Researcher: A loop histidine meets a cluster of nanobody side chains at this site on a SLAP domain-containing protein from Fictibacillus.

The target sequence is: MQRLMFEQKWDQTISEQDRALITNLFEQSKHEEGAPVKFTFVRSALNHKGDLLVMCLLHHFGGETLTFSEQELTYYEKGSAVAQSVFTITHTALPPHTSMPWTFIFPKQTVMKQPTLAHGELRL

The starting nanobody is: EVQLVESGGGLVQAGGSLRLFCAASGFTFSSYSMAWLRQAPGKRREWVALIGTDGSTYYADSVKDRFTISRDNAKNTVSLQMNSLKPEDTAIYFCARLFQDFPDLWGQGTQVTVSS

Predicted starting complex, target first:
Amino acid sequence: MQRLMFEQKWDQTISEQDRALITNLFEQSKHEEGAPVKFTFVRSALNHKGDLLVMCLLHHFGGETLTFSEQELTYYEKGSAVAQSVFTITHTALPPHTSMPWTFIFPKQTVMKQPTLAHGELRL
Amino acid sequence: EVQLVESGGGLVQAGGSLRLFCAASGFTFSSYSMAWLRQAPGKRREWVALIGTDGSTYYADSVKDRFTISRDNAKNTVSLQMNSLKPEDTAIYFCARLFQDFPDLWGQGTQVTVSS
């Protein structure tokens, strides 16, 4: 059975609205349909430095603990690559069959074209 | 109730100063980075200043050396000291709470108008 997990700092600071949003997205997206890892888009924005923030629900469908390390990810909008970078989630591993929300920060210099900040997609 | 309330806006002549205040309630204020953003008529909302939980600060280039952000965790307040004001600083100023660098709570805004 797939479980929803919040990392400690997320759990302590997430608003009730966002917790409800993410819980609802999890219930709609928790079923594996191919790849052992899937991302469900939550939202995107630019921060004060111009970095691209992409909040997603990271789904781990595998039966072993996942350490998300040195993984290249590409962010797409309408089928077009917008940004690409390498990510490690430090201090947190995902237990088997576990989904966790996370914000992936693409440094400004890794942004290849102007993001629309509408719906997007994060891929391995 | 979780809210942010801005105050201290008004009309000021160019070269003058204003101090904005933001009162936070209903959440553990010291756990969040806080920011001031502003929106001029017909323009996108833009970052002005940010203060982290550790007291570290960021300023947009357009306000650096003129504006100072500060926080008082005992009083649950963020303030923005604005000196050497210019007409281009005219905007509605918003206080925001940051979650994962996303603004997730906003005040209603306070109008600052700088006359030439």

How do they fit together?

Modeller: Numbering each chain sequentially, that histidine is target H48, against binder W47, L50 and Y58. The binder's CDR1 meets target T13, while CDR3 spans the target's W10 helix and neighbouring strands. All structures and binding changes here are computed, with none confirmed by measurement.

Researcher: What does the candidate with binder substitutions F99Y/D104E in CDR3 do?

Modeller: It is predicted to impair binding severely. F99 sits against target W10, T13, I14 and M55, a largely nonpolar patch that may disfavor a hydroxyl. E104 keeps a negative charge at a position near target D18. The candidate cannot be placed reliably, so its contacts are unknown.

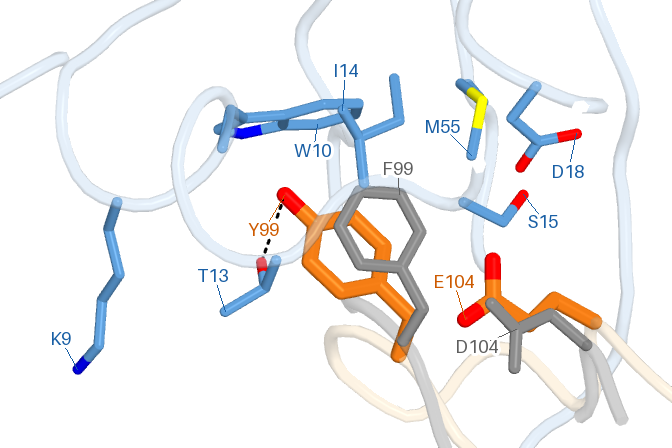
F99Y/D104E near target W10, T13 and D18, with old side chains gray, new ones orange and target residues blue. Here and below, any dashes link polar atoms that lie close in one sampled model; only those that persist from model to model count as bonds in the text.

Researcher: And S31N/F102L, in CDR1 and CDR3?

Modeller: The modelled interface improves, making this the running best. Binder residue 31 only grazes target T13 either way. The smaller L102 keeps target A45 and L53 and gains N47, but gives up R43, S44, M55 and T103. Binder F99 and D101 also lose some packing, so the contacts do not explain the gain.

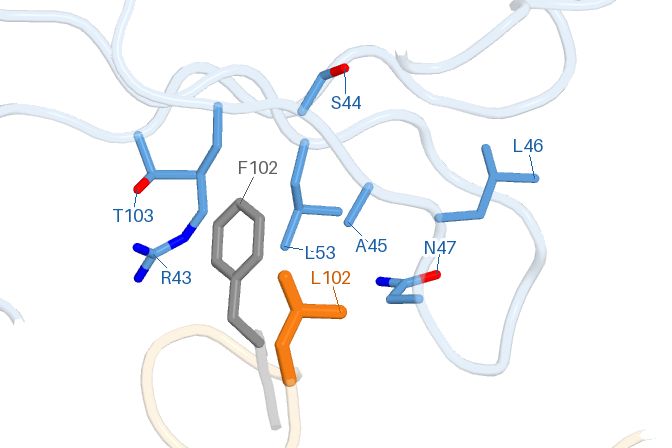
F102L beside target R43, A45, N47 and L53.

Researcher: What about L50A/R97K, in CDR2 and CDR3?

Modeller: That pair is predicted to be very harmful. L50 rests against target H48, while R97 just brushes target S15. Alanine may be too short to support the histidine, but no dependable pose emerges, and neither substitution is isolated.

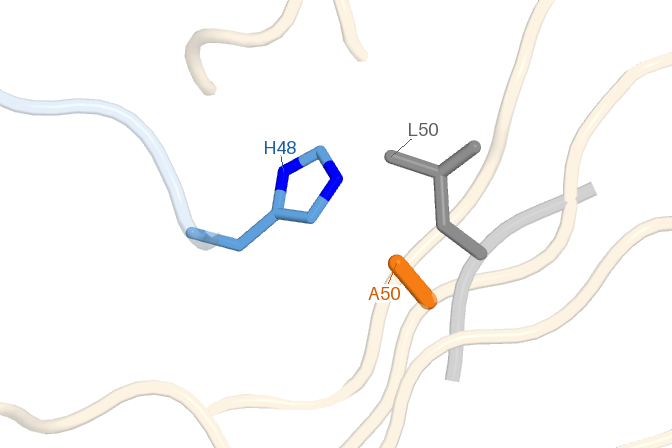
L50A beside target H48.

Researcher: How does Y32N/Y58V, in CDR1 and CDR2, fare?

Modeller: The modelled interface deteriorates sharply. Y32 lies against target T13 and Y58 against target H48, each hydrogen bonding to its partner's backbone. The shorter replacements probably cannot reach as far, though their placement is uncertain.

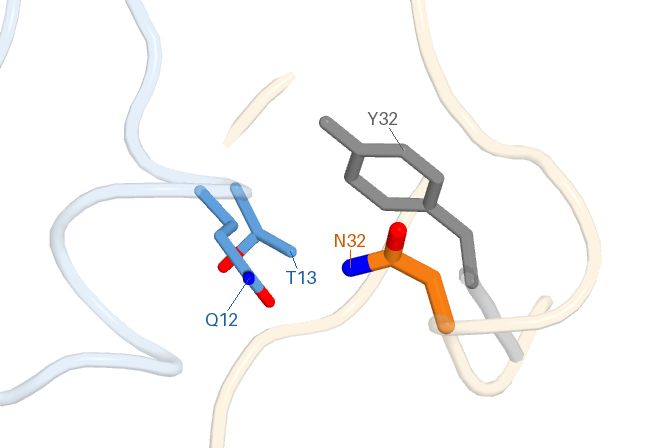
Y32N beside target Q12 and T13.

Researcher: What happens with S33A/D101E, in CDR1 and CDR3?

Modeller: It is predicted to improve binding, and both substitutions join the running best. Binder residue 33 has no consistent target contact before or after. E101 keeps aspartate's hydrogen bond to target N47 but loses the packing against it. Extra length might ease that bond's geometry, or alanine might act indirectly.

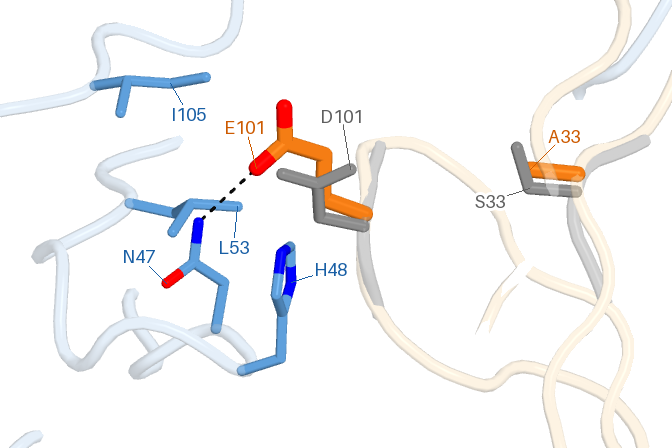
S33A/D101E with target N47, H48 and L53.

Researcher: And Y32F/L102I?

Modeller: It is predicted to be harmless but no better, so the running best stands. F32 still lies against target T13, without the hydroxyl's hydrogen bond. I102 meets target A45, N47 and L53 as leucine does, and binder D104 comes near the similarly charged target D18.

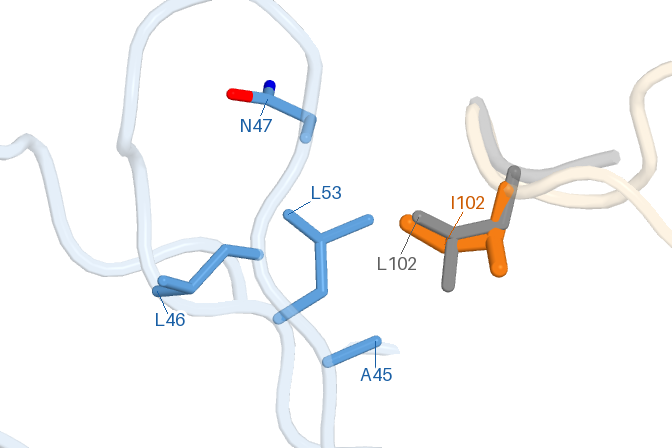
L102I beside target A45, N47 and L53.

Researcher: What does L50H/E101K do?

Modeller: Predicted binding is greatly impaired, and the pose is unresolved. A polar ring replaces the leucine against target H48, while lysine reverses the charge of the residue bonding to target N47. Lysine's side chain cannot accept a hydrogen bond, but either substitution could be responsible.

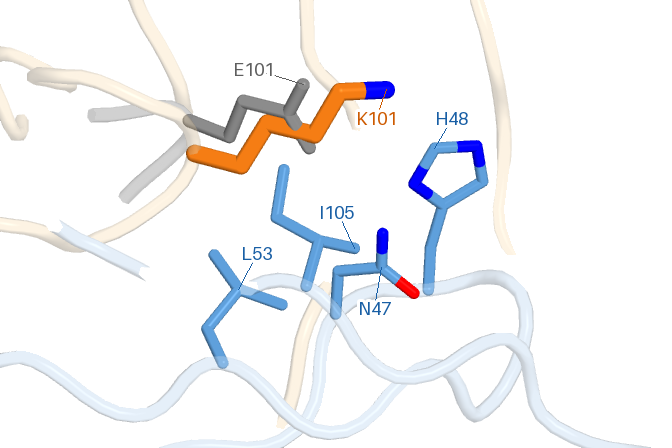
E101K near target N47, H48 and L53.

Researcher: How about N31K/L50Q?

Modeller: This candidate is predicted to be very harmful. K31, like asparagine, only skims target Q12 and T13. Q50 trades packing against target H48 for a hydrogen bond, and binder Q100 loses a bond it makes to target T103 in the running best. A polar contact may be poor compensation for leucine's fit.

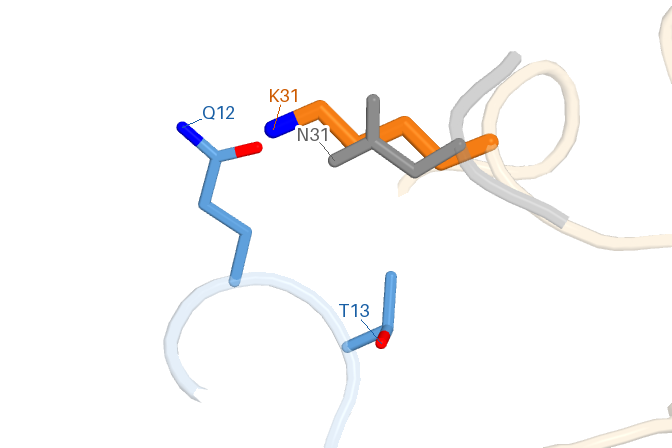
N31K beside target Q12 and T13.

Researcher: And the CDR3 pair F99L/Q100R?

Modeller: The modelled interface deteriorates badly, leaving no trustworthy pose. In the running best, both residues touch target W10, and Q100 bonds to target T103. Leucine removes a flat aromatic face and arginine adds bulk and charge, either of which might disturb that region.

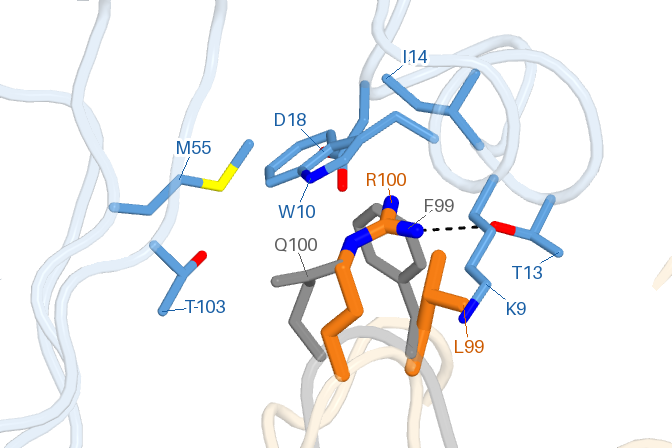
F99L/Q100R near target W10, I14 and T103.

Researcher: What comes of F99H/E101V?

Modeller: It is predicted to impair binding heavily. Histidine is more polar than the phenylalanine beside target W10 and I14, and valine's side chain cannot hydrogen bond to target N47. Both are plausible costs, although the new contacts cannot be established.

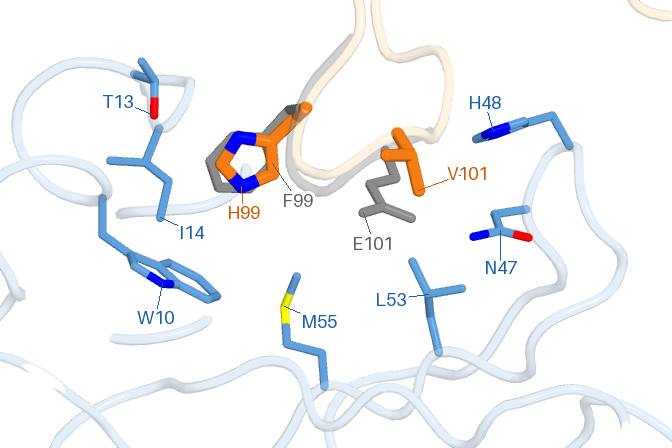
F99H/E101V laid onto the earlier design's pose, near target W10, I14 and N47.

Researcher: And N31S/F99T?

Modeller: Predicted harm is large, with no reliable placement. Restoring serine alters a marginal contact with target Q12 and T13, whereas threonine removes the ring against target W10, T13 and I14. The missing ring seems the likelier cause.

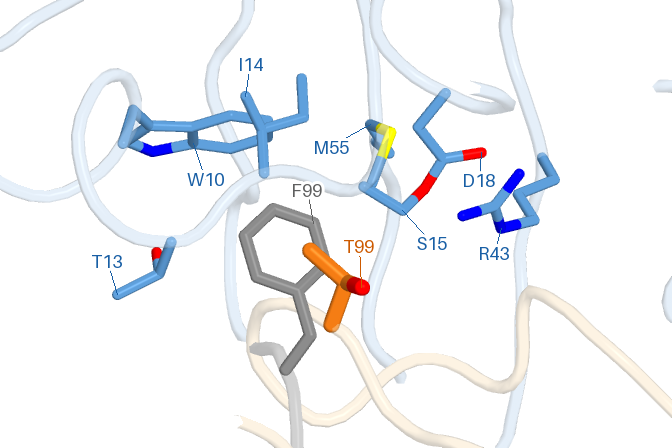
F99T near target W10, T13 and I14.

Researcher: What about Y32F/Y58V?

Modeller: The modelled interface deteriorates. F32 loses the backbone bond to target T13, and V58 scarcely reaches target H48, which tyrosine lies against. Binder framework residue W47 also loses target N47, and binder D104 approaches target D18. Since Y32F is tolerated alongside L102I, suspicion falls more on valine.

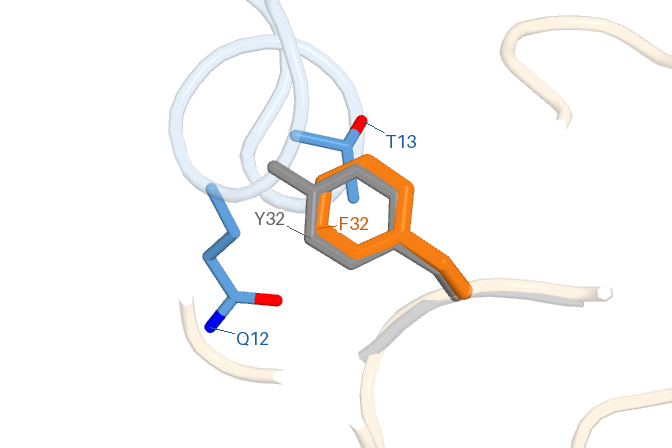
Y32F beside target Q12 and T13.

Researcher: How does N31D/L50M do?

Modeller: It is predicted to be strongly harmful. D31 adds a negative charge while hardly touching target T13, M50 still meets target H48, and binder Q100 loses its bond to target T103. These modest contact changes do not readily explain so large a loss.

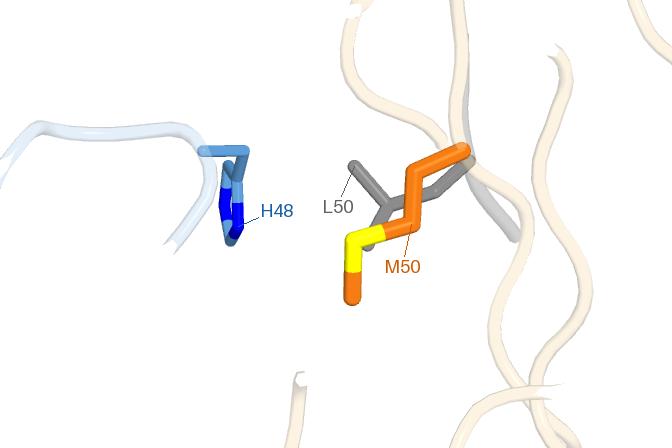
L50M beside target H48.

Researcher: And Y32T/Y58S?

Modeller: Binding is predicted to be greatly impaired. T32 loses both the packing and the hydrogen bond at target T13, while S58 retains only a glancing contact with target H48. Hydroxyls on short side chains apparently cannot replace the tyrosines' reach and surface.

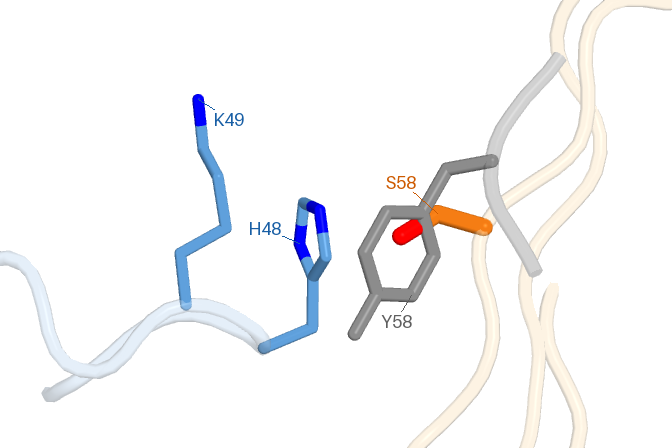
Y58S beside target H48 and K49.

Researcher: What does G52E/L102F, in CDR2 and CDR3, do?

Modeller: It is predicted to be helpful and becomes the running best. Binder residue 52 makes no lasting target contact in either form. F102 leaves target N47 but recovers R43, S44, M55 and T103. Binder F99 regains target M55, and binder E101 meets target L53. However, binder Q100 loses its hydrogen bond and D104 nears target D18. Broader packing may help, but the opposite swap also appears in an improved candidate, so phenylalanine cannot take sole credit.

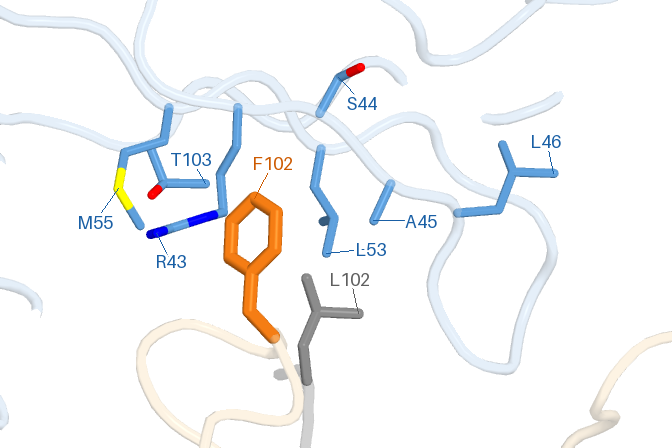
L102F beside target R43, A45, L53, M55 and T103.

Researcher: And Y32F/L50F?

Modeller: That is predicted to impair binding. F32 keeps its contact with target T13 but loses the hydrogen bond. F50 still lies against target H48, though its ring may fit less well than leucine's branched chain.

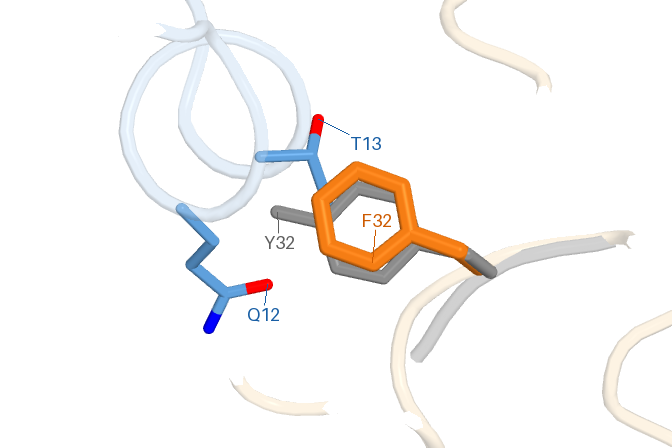
Y32F with target Q12 and T13.

Researcher: Which design comes out best overall?

Modeller: The one carrying S31N/S33A/G52E/D101E, with F102 restored. Its interface is modelled with confidence, and its predicted binding is far better than the start's.

Its sequence is: EVQLVESGGGLVQAGGSLRLFCAASGFTFSNYAMAWLRQAPGKRREWVALIETDGSTYYADSVKDRFTISRDNAKNTVSLQMNSLKPEDTAIYFCARLFQEFPDLWGQGTQVTVSS

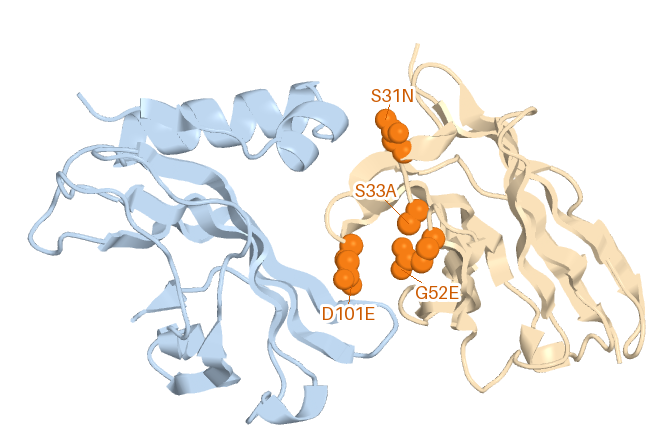
The whole final complex, with the target pale blue, the binder pale orange and side chains that differ from the start as orange spheres.

Researcher: What does this target want from a binder?

Modeller: The predictions favor binder F99 against the target's W10 patch, with Q100 alongside, and binder W47, L50 and Y58 around target H48. They also favor an aromatic residue at binder position 32 for target T13, and a hydrogen bond acceptor such as glutamate at 101 for target N47. Binder position 102 suits a hydrophobic side chain over target A45 and L53, whether phenylalanine, leucine or isoleucine.

They argue against replacing binder F99 or L50, shortening the tyrosines at 32 and 58, or putting lysine or valine at 101. Every candidate pairs two substitutions, so these preferences for single positions remain inferences.